Mutating a nanobody against a Streptomyces DUF4304 protein

Our target was a DUF4304 domain-containing protein from an unclassified Streptomyces: METTSEVFAGAVRAGIEPGLRRLGFVGSRGCFELRDPEVWRLLGIQKAGGSSSSRVRFTVNVMIMDKSVWEEARTGFSKAPARPNPNNVYGQWGRPRRIGALLPGGVDHWWEVTARTSPERLAAGVLSAVEDYALPFLRGGTP

We started from this nanobody, numbered sequentially along the chain: QVQLQESGGGLVQPGGSLRLSCAASGTIIGNNAMGWYRQAPGKERELVASIFNNDDTLYAESVEGRFTISRDNVKNTLYLQMNSLKPEDTAMYYCRDFYSDSWGQGTQVTVSS

Modelled complex:
């Protein structure tokens, strides 16, 4: 029997990430982008702190960041990455959103994985939320 | 409702140290990016340090090597350890939860001989 962490990793690898690629994202290991020459359009999968052997929670973060704005901003900070991480928030720069804020209810939203979780239904739910709400934000928004 | 309360400021001589605390309620700081800002008289509020949900950190160039941001997820408290303090570090220091866009009321740090 797989651990809950293994169920989560499998669902991400076998369902969610391939589905994100079908939606036009490129990336791996929970960090994805819609390529654009001027703008970082980023999506990240974030596990909650305090996940256990019997329960994993996670959410999706998105970020729009003008590439030239980020290049200027990061010179004021030590060790700032060349590409922002969508699971981070960089103060006043960029437009970060957690997916719950994009859903119709606007309430923080976390998926839960247990031993009883269907990886296929989980992935379908995540991809539906991304397609219907995260993707329009990423494609329609400007920094 | 998110509430943030800073403490630990005070008057200190150059070269001294202070540790700021930010007690949080209504949010789980371990799931959020958090930051410390400061505002000196007549200046704009500026980001000093950030800590992210994966514990990566980011520091303004002016404080790198002297300040350390950290958190205690059990106490739901954010910290800023400030060493080798200089007069230019004098400011009101604010804690911020980036996801709720919430601010504390601030704690004053004054570095003067």
């Amino acid at each position: 029997m797989e651990t809950t962490s293994e169920v989560f990793a499998g669902a991400v690898r076998a369902g969610i990430e391939p589905g994100l690629r079908r939606l036009g994202f490129v990336g791996s290991r929970g960090c994805f982008e819609l390529r654009d020459p001027e703008v970082w359009r980023l999506l990240g999968i974030q596990k909650a702190g305090g996940s256990s052997s019997s329960r994993v929670r996670f959410t999706v973060n998105v970020m729009i960041m003008d590439k030239s704005v980020w290049e200027e901003a990061r010179t004021g900070f030590s060790k700032a990455p060349a590409r922002p991480n969508p699971n981070n928030v960089y103060g006043q720069w960029g437009r970060p959103r957690r997916i719950g804020a994009l859903l119709p209810g606007g309430v923080d939203h976390w998926w839960e994985v247990t031993a009883r979780t269907s990886p296929e239904r989980l992935a379908a739910g995540v991809l539906s939320a991304v397609e219907d709400y995260a993707l329009p934000f990423l494609r329609g928004g400007t920094p | 409702q998110v509430q943030l309360q800073e403490s630990g400021g005070g008057l200190v001589q150059p070269g001294g140290s202070l540790r700021l605390s930010c007690a949080a309620s209504g949010t789980i700081i371990g799931n959020n990016a958090m930051g410390w800002y400061r505002q000196a008289p007549g200046k704009e509020r500026e980001l000093v340090a950030s800590i992210f949900n994966n514990d990566d950190t980011l520091y303004a160039e002016s404080v790198e090597g002297r300040f350390t941001i950290s958190r205690d997820n059990v106490k739901n408290t954010l910290y800023l350890q400030m060493n080798s303090l200089k007069p230019e570090d004098t400011a009101m220091y604010y804690c911020r939860d980036f996801y709720s866009d919430s601010w504390g009321q601030g704690t004053q740090v004054t570095v003067s001989s």

Nothing here was tested at the bench; every structure and every effect on binding is a model's prediction.

When the nanobody took on G30R+N53S+Y99W, predicted binding went up. In CDR3, Y99 had packed against target V89 and R98, and the broader tryptophan also reached N61, P96 and R97. R30 picked up target G49, while S53 kept the hydrogen bond to target Q46 but lost the one to N87. The larger ring is a tempting explanation, though the mutations came together. This variant became the parent.

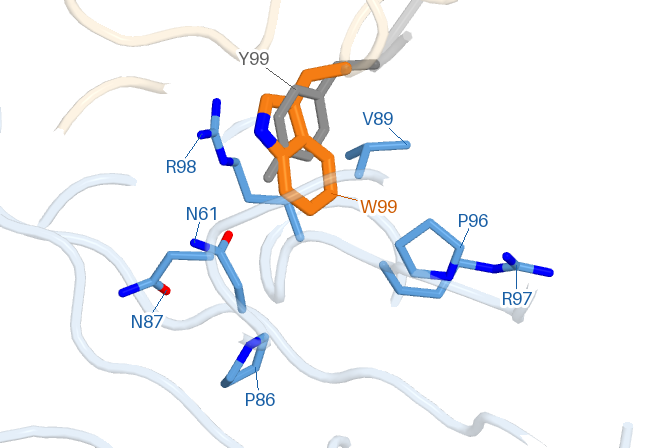
Y99W beside target N61, V89, P96, R97 and R98, with the old side chain gray, the new one orange and the target blue. Dashes in these pictures mark polar contacts in a single prediction; some don't hold up in repeat predictions, and the text doesn't count them.

S50A+Y59L+W99P left the nanobody a far weaker binder in the model, with no reliable placement on the target. Binder S50 had made no steady contact, and Y59 had bonded through its backbone to target S78. My suspect is proline, which removed the broad ring and constrains the backbone.

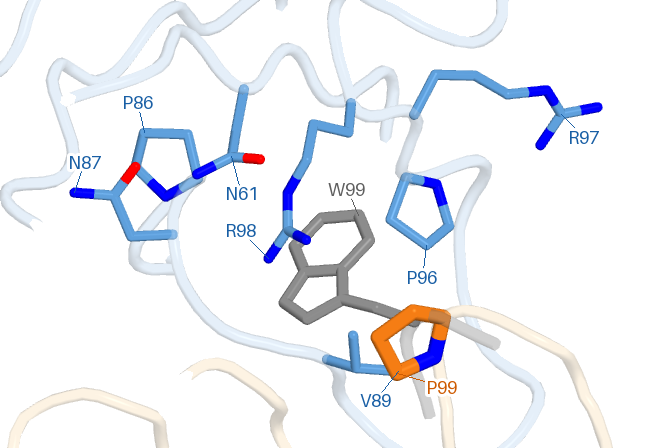
W99P with target N61, V89, P96, R97 and R98.

Carrying N54T+L58G+F98I, the nanobody was badly impaired in predicted binding relative to the parent. No trustworthy pose emerged. Binder N54 had only grazed the target, but L58 had rested on target F77 and A80, and F98 on V89 and G91. Glycine at 58 plausibly stripped away useful hydrophobic packing.

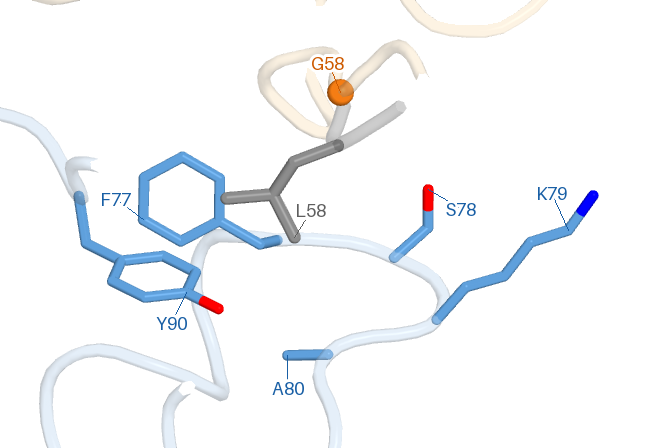
L58G with target F77, A80 and Y90.

N31Y+L58K was a large loss for modelled binding. In CDR1, tyrosine kept the packing on target A48 and W110 but lost N31's hydrogen bonds to Q46 and G49. Lysine, a charge where leucine had been, hardly reached target F77. The pose shifted, so either mutation may have unseated the rest.

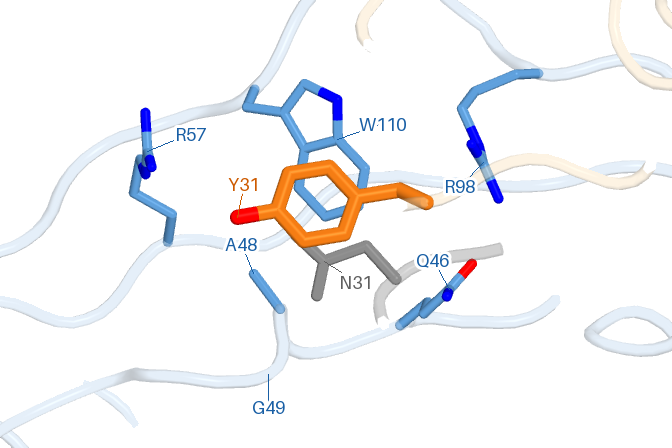
N31Y with target Q46, A48, G49 and W110.

With F98G installed, the nanobody proved a superior binder in the prediction. The phenylalanine had packed on target V89 and G91, whereas glycine only brushed V89. But binder Y37 and L47 now met target G91, and binder R96 hydrogen-bonded to its backbone. Apparently the ring had been keeping this loop at a distance. This became the parent.

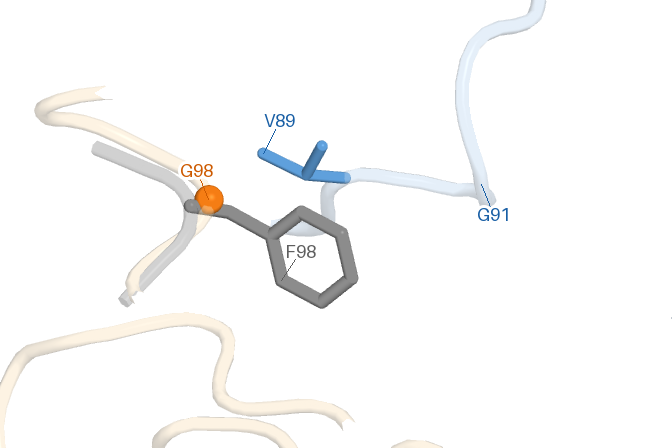
F98G with target V89 and G91.

When we added N31D+A33I+W99D, predicted binding went down sharply, and the model could not settle on a pose. The mutations altered the hydrogen-bonding N31, enlarged the residue facing target V89, and replaced the tryptophan with a small charge. Any of these could have been responsible.

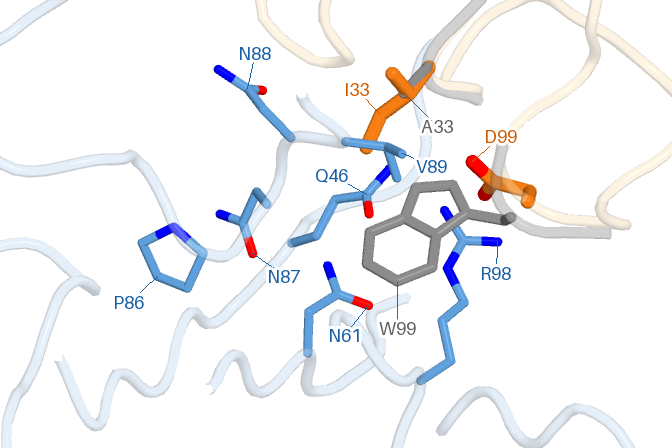
W99D and A33I laid onto the parent's pose, with target N61, V89 and R98.

A33Y alone left us a much weaker predicted binder. Tyrosine still touched target V89, as alanine had, and binder N32 gained a hydrogen bond to target R98. However, binder F52 lost its packing on target Y90. I infer that there was too little room at 33 for a ring.

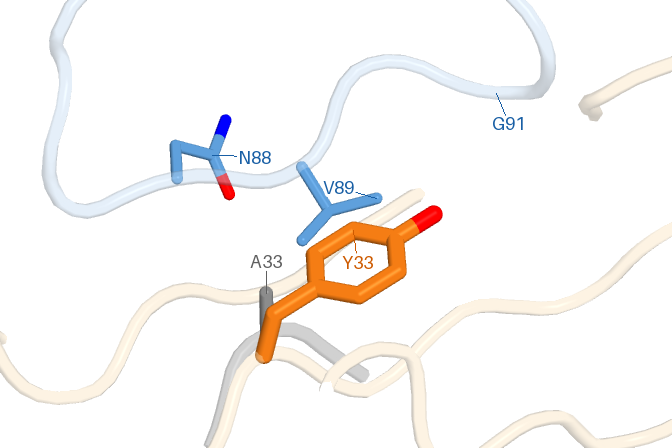
A33Y with target N88, V89 and G91.

Carrying R30Y+L58V+W99E, the nanobody fell far behind the parent in computed binding. Y30 still lay against target G49, while V58 touched F77 instead of A80 and Y90. E99 formed a salt bridge with target R98 but abandoned the rest of the tryptophan's patch. A charge pair was probably poor compensation for that much packing.

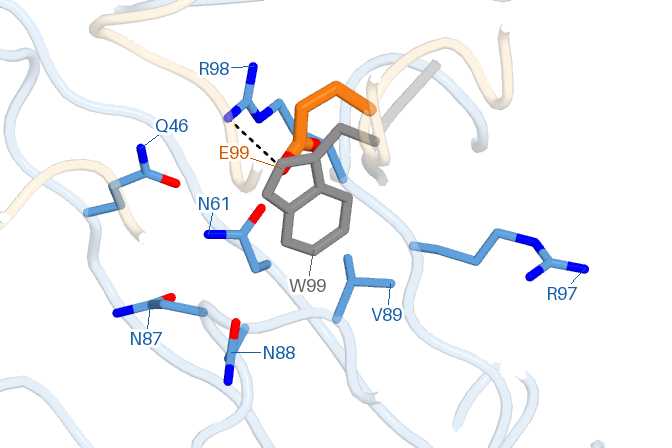
W99E with target N61, N87, V89, R97 and R98.

F52R+R96Y was a heavy loss for predicted binding. In CDR2, arginine found a hydrogen bond to target N85 but gave up the phenylalanine's contact with Y90. Tyrosine at 96 touched target V89 without replacing the bond to G91, and binder W99 slipped off V89 and R97. Both mutations seem to have loosened the hold on this loop.

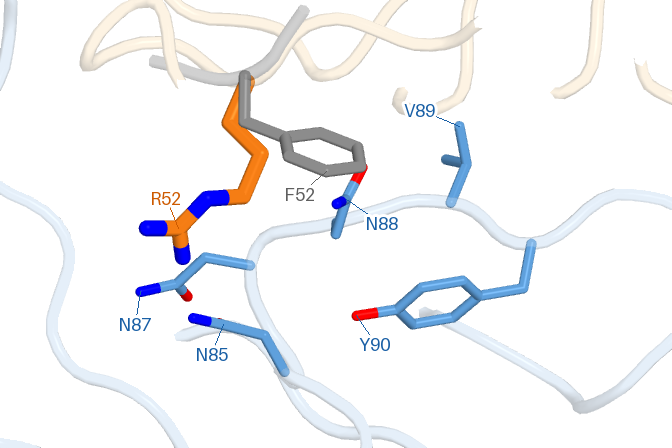
F52R with target N85, N88 and Y90.

With R30N+F52L+Y59A installed, the modelled binder was far inferior. N30 and A59 gained backbone hydrogen bonds to target G49 and S78, respectively. Yet L52 held only target N88, losing Y90, and the bonds from binder S53 to target Q46 and binder R96 to target G91 disappeared. Leucine may be too short to stand in for the ring.

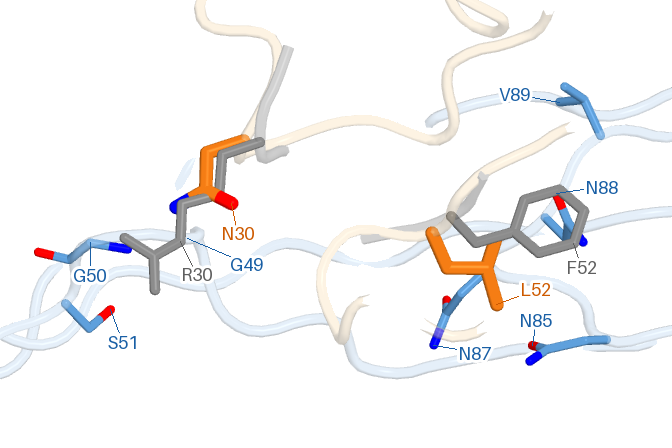
F52L and R30N with target G49, N87 and N88.

When we made A33S+D55G, predicted binding rose. Serine kept alanine's packing on target V89 and added a hydrogen bond to its backbone, as a small hydroxyl can in a tight space. Position 55 made no steady contact before or after. The contacts point to serine, although glycine could have helped the shape of CDR2. This variant became the parent.

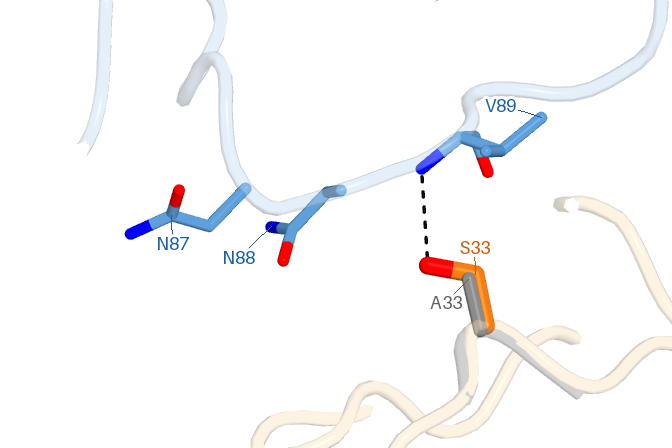
A33S with target N87, N88 and V89.

N31L+F52I+G98D left a far weaker binder in the calculation. L31 gained packing on target R57 but lost the hydrogen bonds to Q46 and G49, and I52 touched N87 and N88 without reaching Y90. D98 pressed against target V89 while binder S33 lost its hold there, suggesting that the two competed for space.

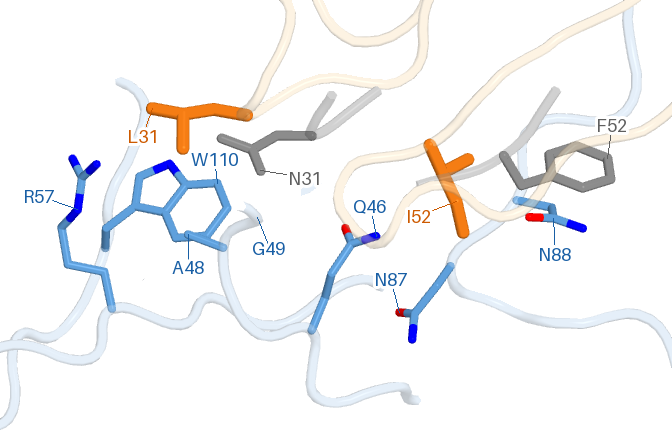
N31L and F52I with target Q46, G49, R57, N87 and N88.

Carrying N31D+F52I+G98Q, the nanobody was again severely impaired in predicted binding. D31 kept most of asparagine's contacts and formed a salt bridge with target R57, though its backbone bond to R98 went. I52 again missed target Y90. Q98 bonded to the backbone of target V89, and S33 once more lost that partner, so this new bond looked like merely a trade.

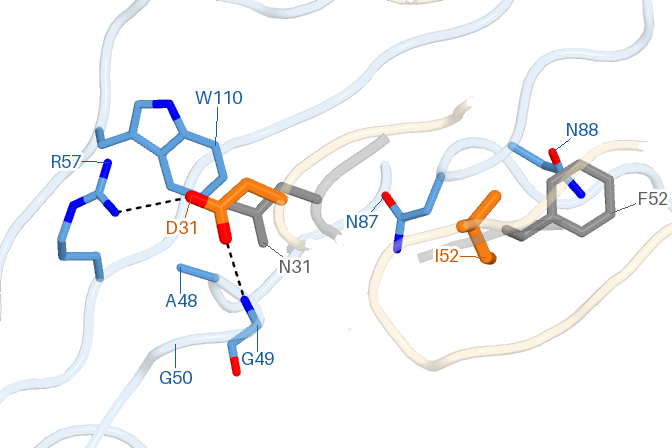
N31D and F52I with target G49, R57, N88 and W110.

S33R+G98M was a major loss for predicted binding, and it gave no dependable pose. Both small residues beside target V89 had been replaced by long ones. Crowding is my likeliest explanation, though there were no new contacts to inspect.

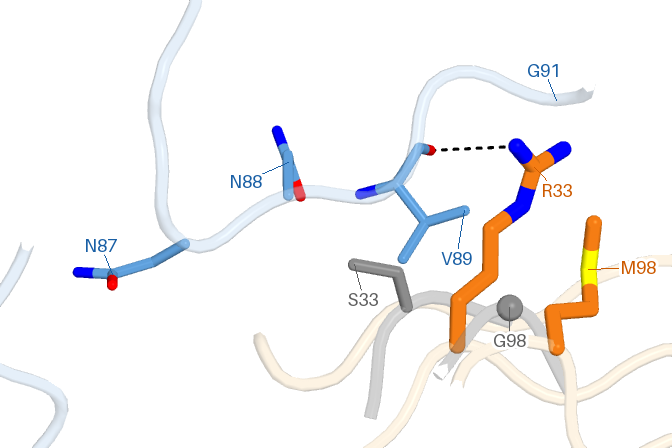
S33R and G98M with target N88, V89 and G91.

With S33L alone installed, the model gave a far inferior binder. Leucine packed on target N88 and V89 but could not make serine's hydrogen bond. Binder F52 lost target Y90, as it had with A33Y, and binder A60 lost target F77. Here too, bulk at 33 appeared to disturb the neighbors.

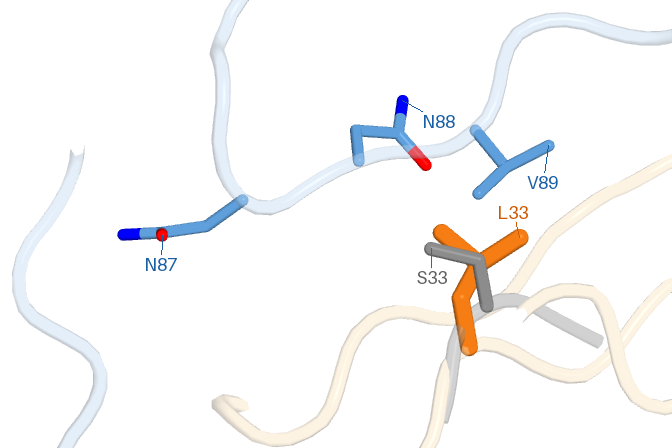
S33L with target N87, N88 and V89.

The best design therefore carried G30R+A33S+N53S+D55G+F98G+Y99W. It was predicted to bind far better than the starting nanobody, with a confidently modelled interface: QVQLQESGGGLVQPGGSLRLSCAASGTIIRNNSMGWYRQAPGKERELVASIFSNGDTLYAESVEGRFTISRDNVKNTLYLQMNSLKPEDTAMYYCRDGWSDSWGQGTQVTVSS

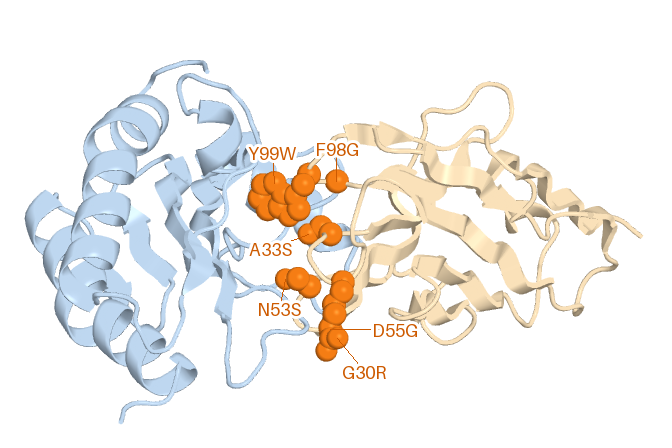
The final complex, with the target pale blue, the nanobody pale orange and side chains differing from the start as orange spheres.

So what does this target want? The predictions favor a close approach to its loop around V89 to G91. That means small binder residues, serine or alanine at 33 and glycine at 98, with R96 bonding to the target's G91 backbone. Around them, the model favors broad hydrophobic side chains: W99 across target V89 and P96 to R98, F52 on N88 and Y90, and L58 on F77, A80 and Y90. Binder N31 and S53 supply hydrogen bonds to target Q46, with N31 also reaching G49 and R98.

The clearest thing to avoid is bulk at 33, and probably at 98. Replacing N31, F52, L58, R96 or W99 also went with much weaker predicted binding, though always alongside other mutations, and new salt bridges did not rescue the variants that made them.